Interviewer: How does a small helical protein grip a surface where hydrophobic side chains lie among charged ones and exposed backbone groups need hydrogen-bond partners? That is the problem posed by this EthD domain-containing protein from Dothideomycetidae.

The target sequence is: MAGLTVLYHKGTTLDMDHYLKVHIPLVEKLWGPYGMESAKVYKMDDDAAFCAQATLTWGSLDQIKKALAAPATKEIQDDVKKFADKEPIFIFGETLVSTGQEGAKSKI

The starting minibinder, 93 residues long, is: GPESALERAIRAAAERYGISEEEAEDAAEEIMEEFGISEDEMDEQIEVLEEREEGAFYGAMLLIAIANYAISPSVSRFFMEQAVAKARRLLNQ

Backbone model:
Amino acid sequence: MAGLTVLYHKGTTLDMDHYLKVHIPLVEKLWGPYGMESAKVYKMDDDAAFCAQATLTWGSLDQIKKALAAPATKEIQDDVKKFADKEPIFIFGETLVSTGQEGAKSKI
Amino acid sequence: GPESALERAIRAAAERYGISEEEAEDAAEEIMEEFGISEDEMDEQIEVLEEREEGAFYGAMLLIAIANYAISPSVSRFFMEQAVAKARRLLNQ
């Protein structure tokens, strides 16, 4: 397993309805075939360094890299401009441990 | 004045990603040094990515590389590799 973290800097103006109702379904549609398993979106405190975060779970780090480089990802990037006035940054890495979670309650 | 393609990319990364121009400039300098790319060579690569329809996606990756450098150099390097490889292919056509 691996994770992609998407971070929107403090002060980014976000249309949350578009983000949640349009953008996330688009991400699921386009990155699902590349091995994206789940998405969680967090609204952060107003005084945090980041105002929003998405955490995306994947089967592997290689799948994240292939998805990010895929032509389909252009459509995802273009859609960000429709709801955010600043673009997000990315962090990815392999999962080393997962505790306290019911991972077996996956999307199956 | 006549802003270079590299200077435009630094400013665009700063504006689009909400980081300082100083951070973006420092990141670009570090990435270019790591990749062994001169300012003139980087200008040429950015310009070809801007000129071609198929280059726009990779031009965006170059901006992501600049904006991500302080958070994760390995993520930054991944995006830069994609942009540089594409630009070099376009310049060799």
């Amino acid at each position: 397993m691996a994770g992609l973290t998407v971070l929107y800097h403090k002060g980014t103006t976000l249309d949350m309805d578009h983000y949640l109702k349009v953008h996330i379904p688009l991400v699921e549609k386009l990155w699902g075939p590349y091995g994206m398993e789940s998405a969680k979106v967090y609204k952060m405190d107003d005084d945090a360094a980041f105002c929003a975060q998405a955490t995306l779970t994947w089967g592997s780090l290689d799948q994240i890299k292939k998805a990010l480089a895929a032509p389909a990802t252009k459509e995802i990037q273009d859609d960000v401009k429709k709801f955010a006035d600043k673009e997000p940054i990315f962090i990815f890495g392999e999962t080393l441990v997962s505790t306290g979670q019911e991972g077996a309650k996956s999307k199956i | 004045g006549p802003e270079s393609a590299l200077e435009r990319a630094i400013r665009a990364a700063a504006e689009r990603y909400g980081i300082s121009e100083e951070e973006a400039e420092d990141a670009a300098e570090e990435i270019m040094e790591e990749f062994g790319i001169s300012e003139d060579e980087m200008d040429e690569q950015i310009e070809v990515l801007e000129e071609r329809e198929e280059g726009a996606f990779y031009g965006a990756m170059l901006l992501i590389a600049i904006a991500n450098y302080a958070i994760s150099p390995s993520v930054s390097r991944f995006f830069m590799e994609q942009a540089v490889a594409k630009a070099r292919r376009l310049l060799n056509q």

Designer: All the structures and binding effects we discuss are computed, not measured. At the start, binder helix 1 meets the target loop from Lys86 to Pro88. Binder helices 4 and 5 cover the target's hydrophobic strand, Ile89 to Phe92, and its mostly helical stretch from Lys65 to Gln77. Each step mutates the best binder so far, called the reference.

Interviewer: What happens to affinity when R16L is introduced?

Designer: Predicted affinity falls sharply, so the reference stays. Binder Arg16, in helix 1, makes a backbone-to-backbone hydrogen bond with target Glu87 and sits near target Lys81. Leucine removes that pairing of positive charges and could keep the backbone bond, yet no reliable binding pose emerges. The contacts don't explain the loss.

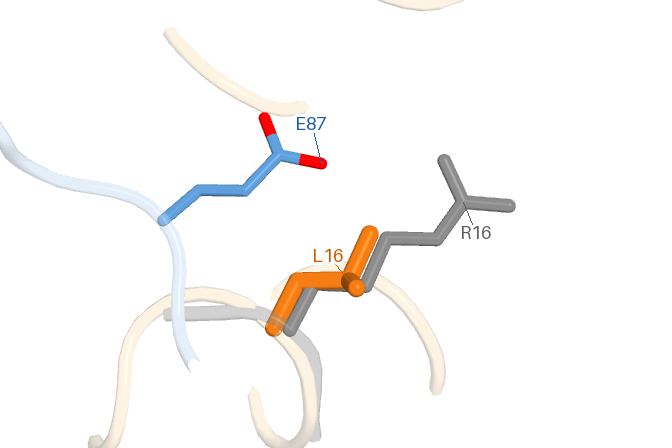
R16L overlaid on the reference pose, with the old side chain gray, the new one orange and target Glu87 blue. In every panel, a dashed line is a polar contact in that particular model; the description keeps to bonds found in a majority of the models.

Interviewer: Would ordering V75I give me a better binder?

Designer: No, a much worse one is predicted. Binder Val75, in helix 5, rests against target Phe90 and Phe92. With isoleucine the binder's placement becomes uncertain, perhaps because there is no room for another carbon.

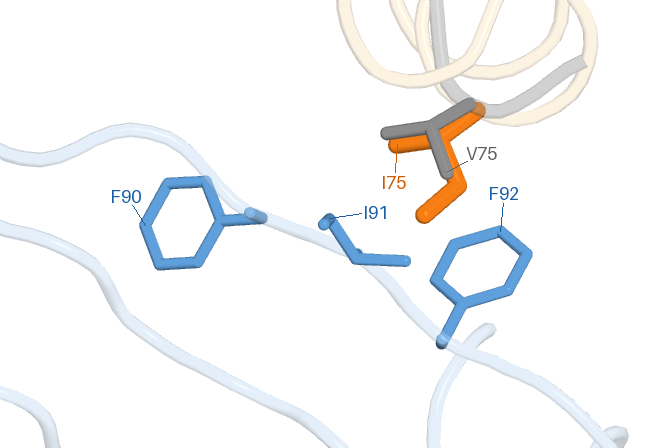
V75I overlaid on the reference pose, with target Phe90, Ile91 and Phe92.

Interviewer: Does F57P/F79Y weaken binding?

Designer: Yes, greatly, in the prediction. Binder Phe57 lies along the target between Ala69 and Gln77, while binder Phe79 meets target Leu68 and Phe90. The variant has no dependable pose. Proline may distort helix 4, or tyrosine may bury an unpaired hydroxyl.

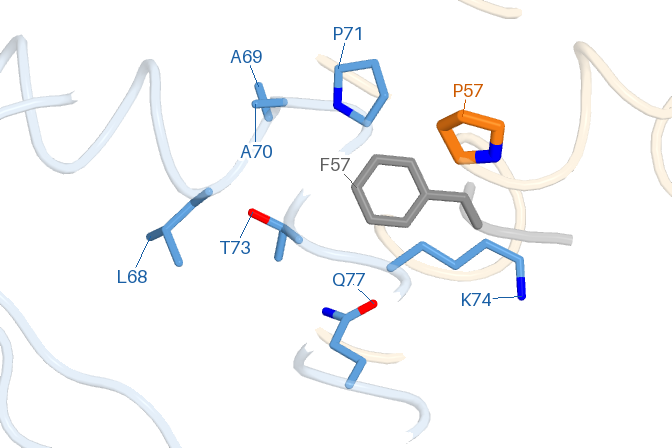
F57P with target Ala69, Ala70, Thr73, Lys74 and Gln77.

Interviewer: Is R16H/A60V enhancing, neutral or detrimental?

Designer: Strongly detrimental, as modelled. Binder Arg16 bonds to the target's Glu87 backbone, and binder Ala60, in helix 4, only grazes target Gln77. No clear complex emerges afterward, and either mutation could be responsible.

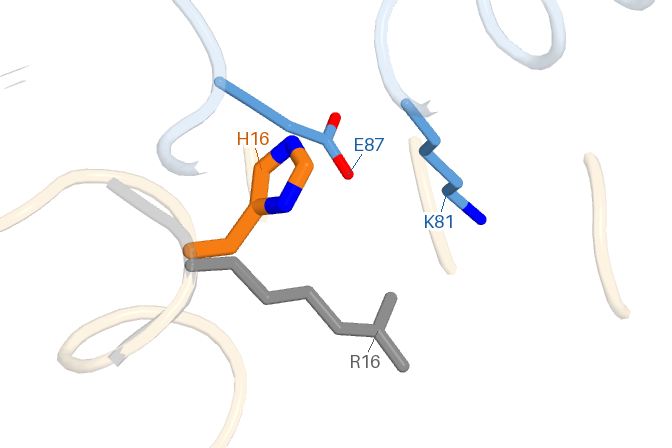
R16H overlaid on the reference pose, with target Lys81 and Glu87.

Interviewer: Which direction does affinity move with E15D?

Designer: Predicted affinity stays about where it is, so we keep Glu15. This binder residue in helix 1 hydrogen-bonds to target Lys86 through its own backbone. Aspartate does the same, which probably explains why shortening the side chain matters little.

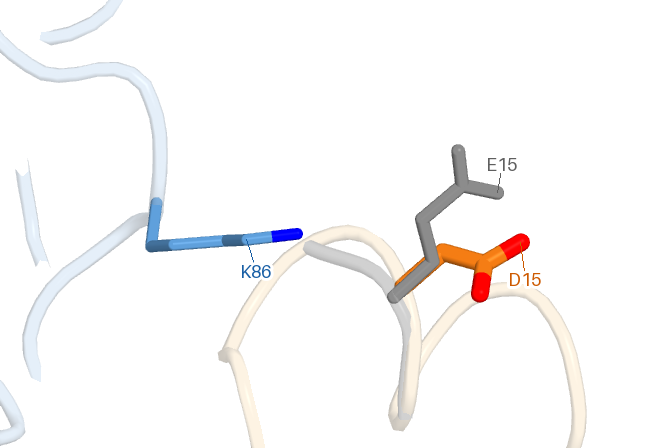
E15D with target Lys86.

Interviewer: What happens to affinity with F57M/I71Y?

Designer: Computed affinity rises, and this becomes the reference. In binder helix 4, Met57 gives up phenylalanine's broad contact and finds no consistent partner, while Met61 loses target Ala69. But where binder Ile71 touches target Ile89 and Ile91, tyrosine reaches target His9, Phe50 and Ile89. Binder Asn68 also gains target Ile89, and binder Ser72 gains target Ile91. The new aromatic packing may outweigh the losses, though neither mutation is isolated.

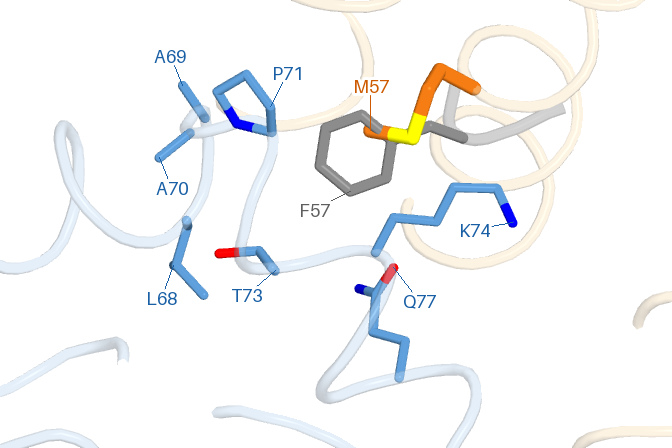
F57M with target Ala69, Ala70, Thr73, Lys74 and Gln77.

Interviewer: Would Y71F/Q82N give me a better binder than I have now?

Designer: No, the prediction is far worse. Binder Tyr71 loses its hydroxyl near target His9, Phe50 and Ile89, and binder Gln82, which just brushes target Ala69 from helix 5, gets shorter. The resulting pose is uncertain, and this step can't separate the two effects.

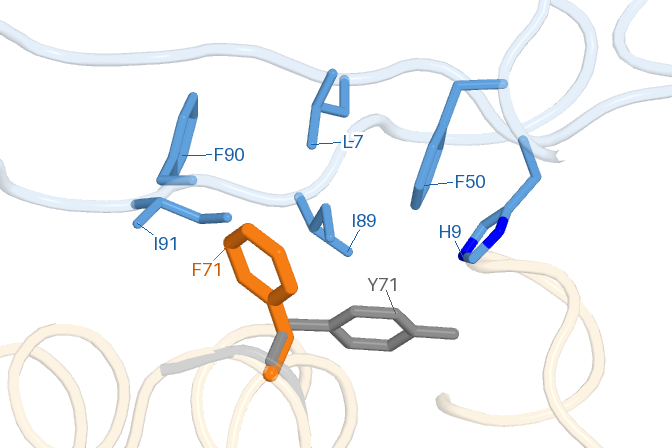
Y71F overlaid on the reference pose, with target His9, Phe50, Ile89 and their neighbours.

Interviewer: Does R16L/Y71E weaken binding?

Designer: Yes, predicted binding is much weaker, with no trustworthy pose. R16L already does poorly alone in the starting binder. Glutamate at binder position 71 may add to that by replacing a ring with a charge beside the target's hydrophobic Phe50 and Ile89.

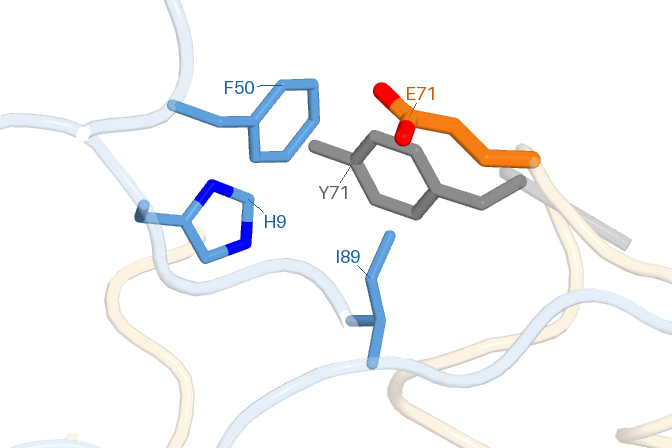
Y71E overlaid on the reference pose, with target His9, Phe50 and Ile89.

Interviewer: How would you classify R16T/I64V?

Designer: As highly detrimental to modelled affinity. Binder Ile64, in helix 4, only skims target Gln77 and Phe90 in this reference, while binder Arg16 holds the target's Glu87 backbone. The variant can't be placed reliably. Losing arginine is a recurring suspect, but valine could contribute.

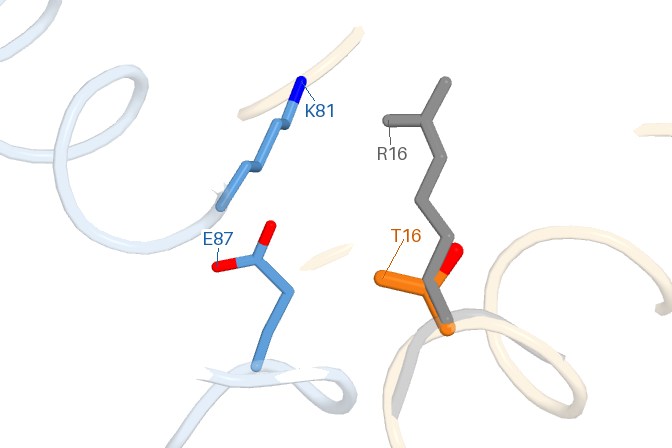
R16T overlaid on the reference pose, with target Lys81 and Glu87.

Interviewer: Which way does affinity move with Y17N/F78E?

Designer: Steeply downward, by the computation. Binder Tyr17, in helix 1, leans on target Glu87 and Pro88, and binder Phe78, in helix 5, on target Lys65, Leu68 and Phe92. Without these rings no settled pose appears. Any attraction between glutamate and that lysine seems too little to replace the packing.

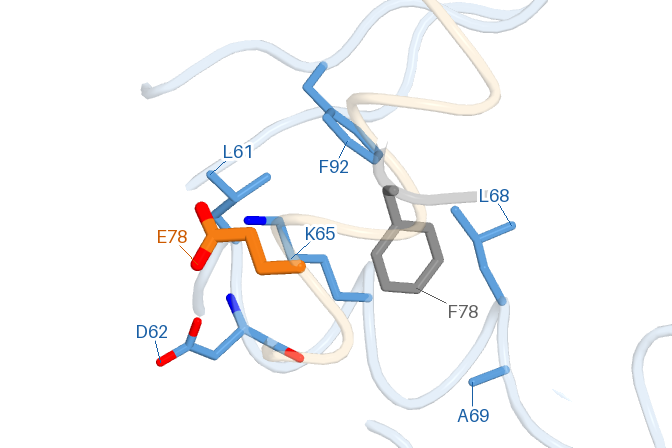
F78E overlaid on the reference pose, with target Lys65, Leu68, Phe92 and their neighbours.

Interviewer: What happens with Y71F alone?

Designer: Predicted affinity falls sharply, so removing the hydroxyl is enough without Q82N. Binder Tyr71 nestles against target His9, Phe50 and Ile89, whereas phenylalanine leaves the pose in doubt. The contacts show no hydrogen bond for that hydroxyl, and the starting design docks with isoleucine here, so the cause remains unclear.

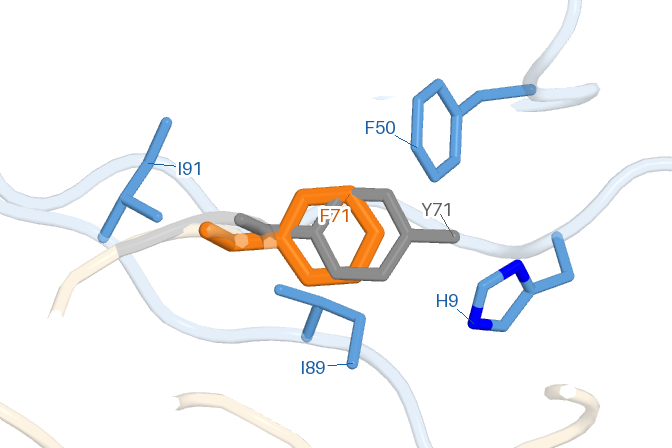
Y71F with target His9, Phe50, Ile89 and Ile91.

Interviewer: Would ordering E15D on this reference get me a better binder?

Designer: No, an equivalent one is expected, and Glu15 stays. Again, either binder residue offers target Lys86 the same backbone hydrogen bond.

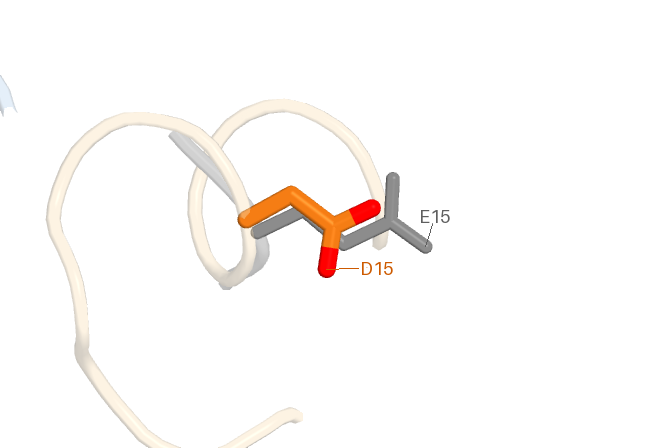
E15D, with no target residue close enough to be drawn.

Interviewer: Does F79M weaken binding?

Designer: No, it strengthens predicted binding and joins the reference. In binder helix 5, Phe79 touches target Leu68 and Phe90, and methionine keeps only Leu68. However, binder Met57 now meets target Ala69 and Ala70, and binder Met61 regains Ala69. A slimmer, flexible side chain plausibly lets neighbouring helix 4 settle against the target.

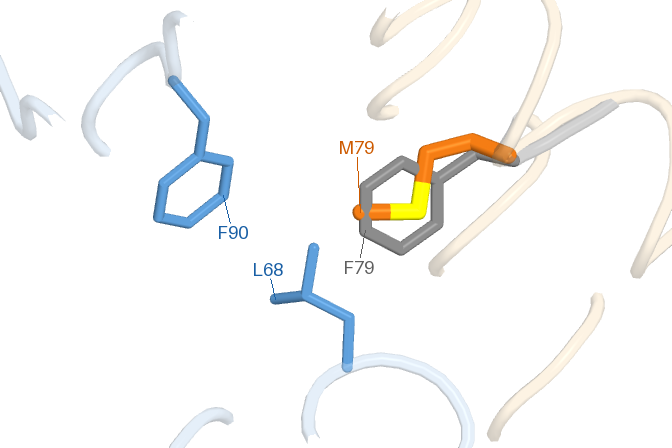
F79M with target Leu68 and Phe90.

Interviewer: Classify S72N: enhancing, neutral or detrimental?

Designer: Severely detrimental in the prediction. Binder Ser72 sits in the loop between helices 4 and 5, against target Ile91. Asparagine yields no convincing complex, possibly because it crowds the target strand or changes the turn.

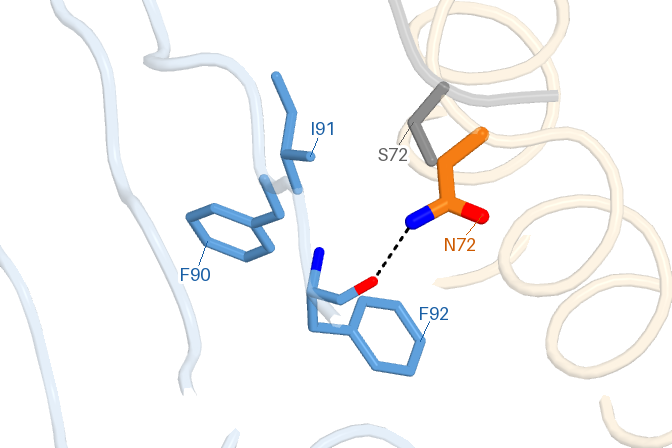
S72N with target Phe90, Ile91 and Phe92.

Interviewer: Where does affinity go with M61F/I64S?

Designer: Upward, as computed, and both helix 4 mutations enter the reference. Binder position 61 trades target Ala69 for Thr73. Binder Ser64 lacks isoleucine's contact with target Phe90 and has no lasting partner, but binder Met79 now reaches that ring. Binder Met57 loses target Ala70 and Pro71. Shrinking one side chain may make room for a larger one a helical turn away, though neither earns the credit alone.

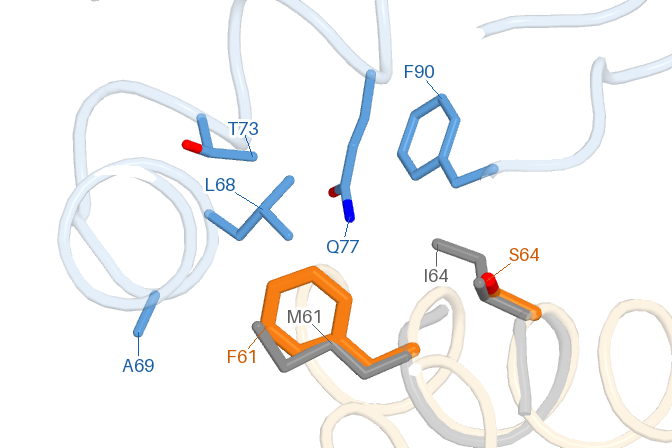
M61F/I64S with target Leu68, Ala69, Thr73, Gln77 and Phe90.

Interviewer: What does introducing R16E/F61I do to affinity?

Designer: Modelled affinity drops a long way. Glutamate at binder position 16 might seem suited to target Lys81, but no reliable pose supports that pairing. Branched isoleucine may also fail to reach target Thr73 as binder Phe61 does. Either change could be the cause.

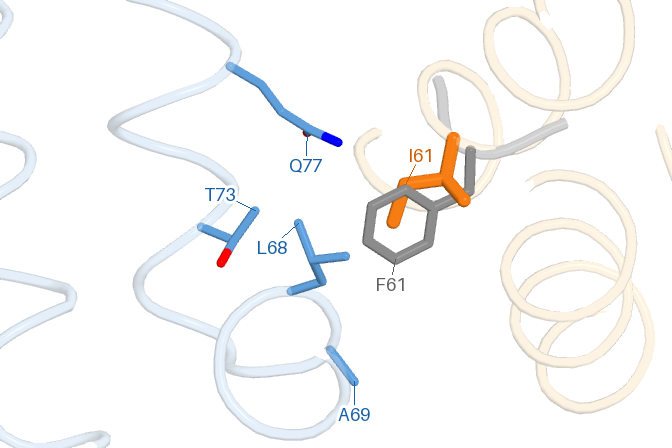
F61I overlaid on the reference pose, with target Leu68, Ala69, Thr73 and Gln77.

Interviewer: Would R16Q/F78G be a better binder to order?

Designer: No, it is predicted to be far worse, and its placement is unresolved. Glutamine removes the binder's charge near target Lys81. Glycine removes the ring that covers target Lys65, Leu68 and Phe92, and may also loosen helix 5. Their shares of the loss are unknown.

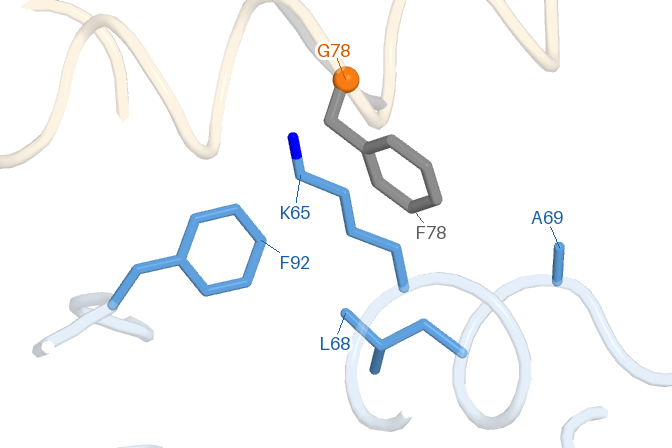
F78G overlaid on the reference pose, with target Lys65, Leu68, Ala69 and Phe92.

Interviewer: Does N68W/V75D weaken binding?

Designer: Yes, expected binding is much weaker. From helix 4, binder Asn68 touches target Ile89 and hydrogen-bonds to the target's Phe90 backbone. Binder Val75 sits against target Phe90, Ile91 and Phe92. The variant has no well-defined pose: bulky tryptophan probably breaks the bond, and aspartate would be costly to bury.

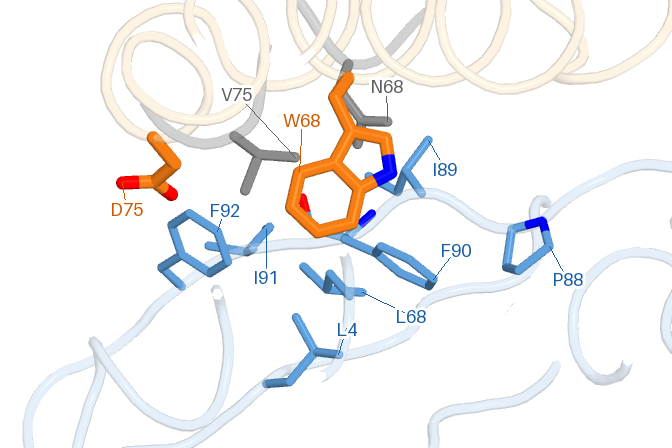
N68W/V75D overlaid on the reference pose, with target Leu4, Leu68 and Pro88 through Phe92.

Interviewer: Which design comes out best overall?

Designer: The one carrying F57M/M61F/I64S/I71Y/F79M. It is predicted to be far better than the start, with a confidently modelled interface.

Its sequence is: GPESALERAIRAAAERYGISEEEAEDAAEEIMEEFGISEDEMDEQIEVLEEREEGAMYGAFLLSAIANYAYSPSVSRFMMEQAVAKARRLLNQ

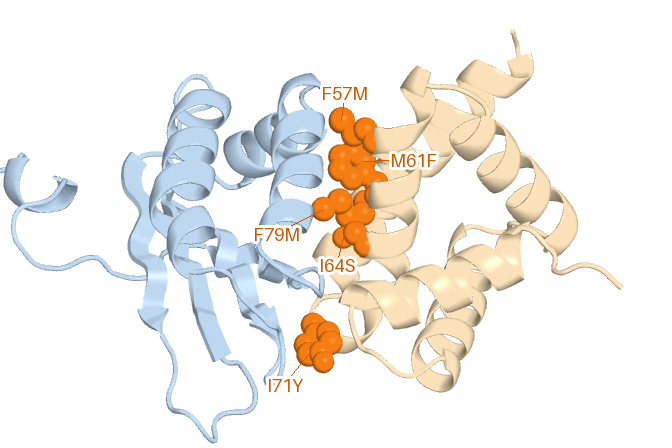
The final complex, with the target pale blue, the binder pale orange and side chains that differ from the start as orange spheres.

Interviewer: So what does this target want from a binder?

Designer: The predictions favor a close fit along the target strand from Ile89 to Phe92. On the binder, that means Asn68 for a hydrogen bond to the strand's backbone, small Ser72, compact hydrophobic Val75, and Tyr71, which also reaches target His9 and Phe50.

Against the target's helical stretch, they favor the binder's aromatic Phe78 and flexible Met79, along with Met57 and the Phe61 and Ser64 pair. Of these, only Met79 is assessed alone. At the target loop, they favor keeping binder Arg16 and Tyr17, while position 15 accepts either acidic residue.

They argue against enlarging binder position 72 or 75, or removing the hydroxyl of Tyr71. Paired mutations also caution, less directly, against acids at binder positions 71, 75 and 78. And the like charge near binder Arg16 is a poor reason to replace it: every variant here that does so is predicted to bind far worse.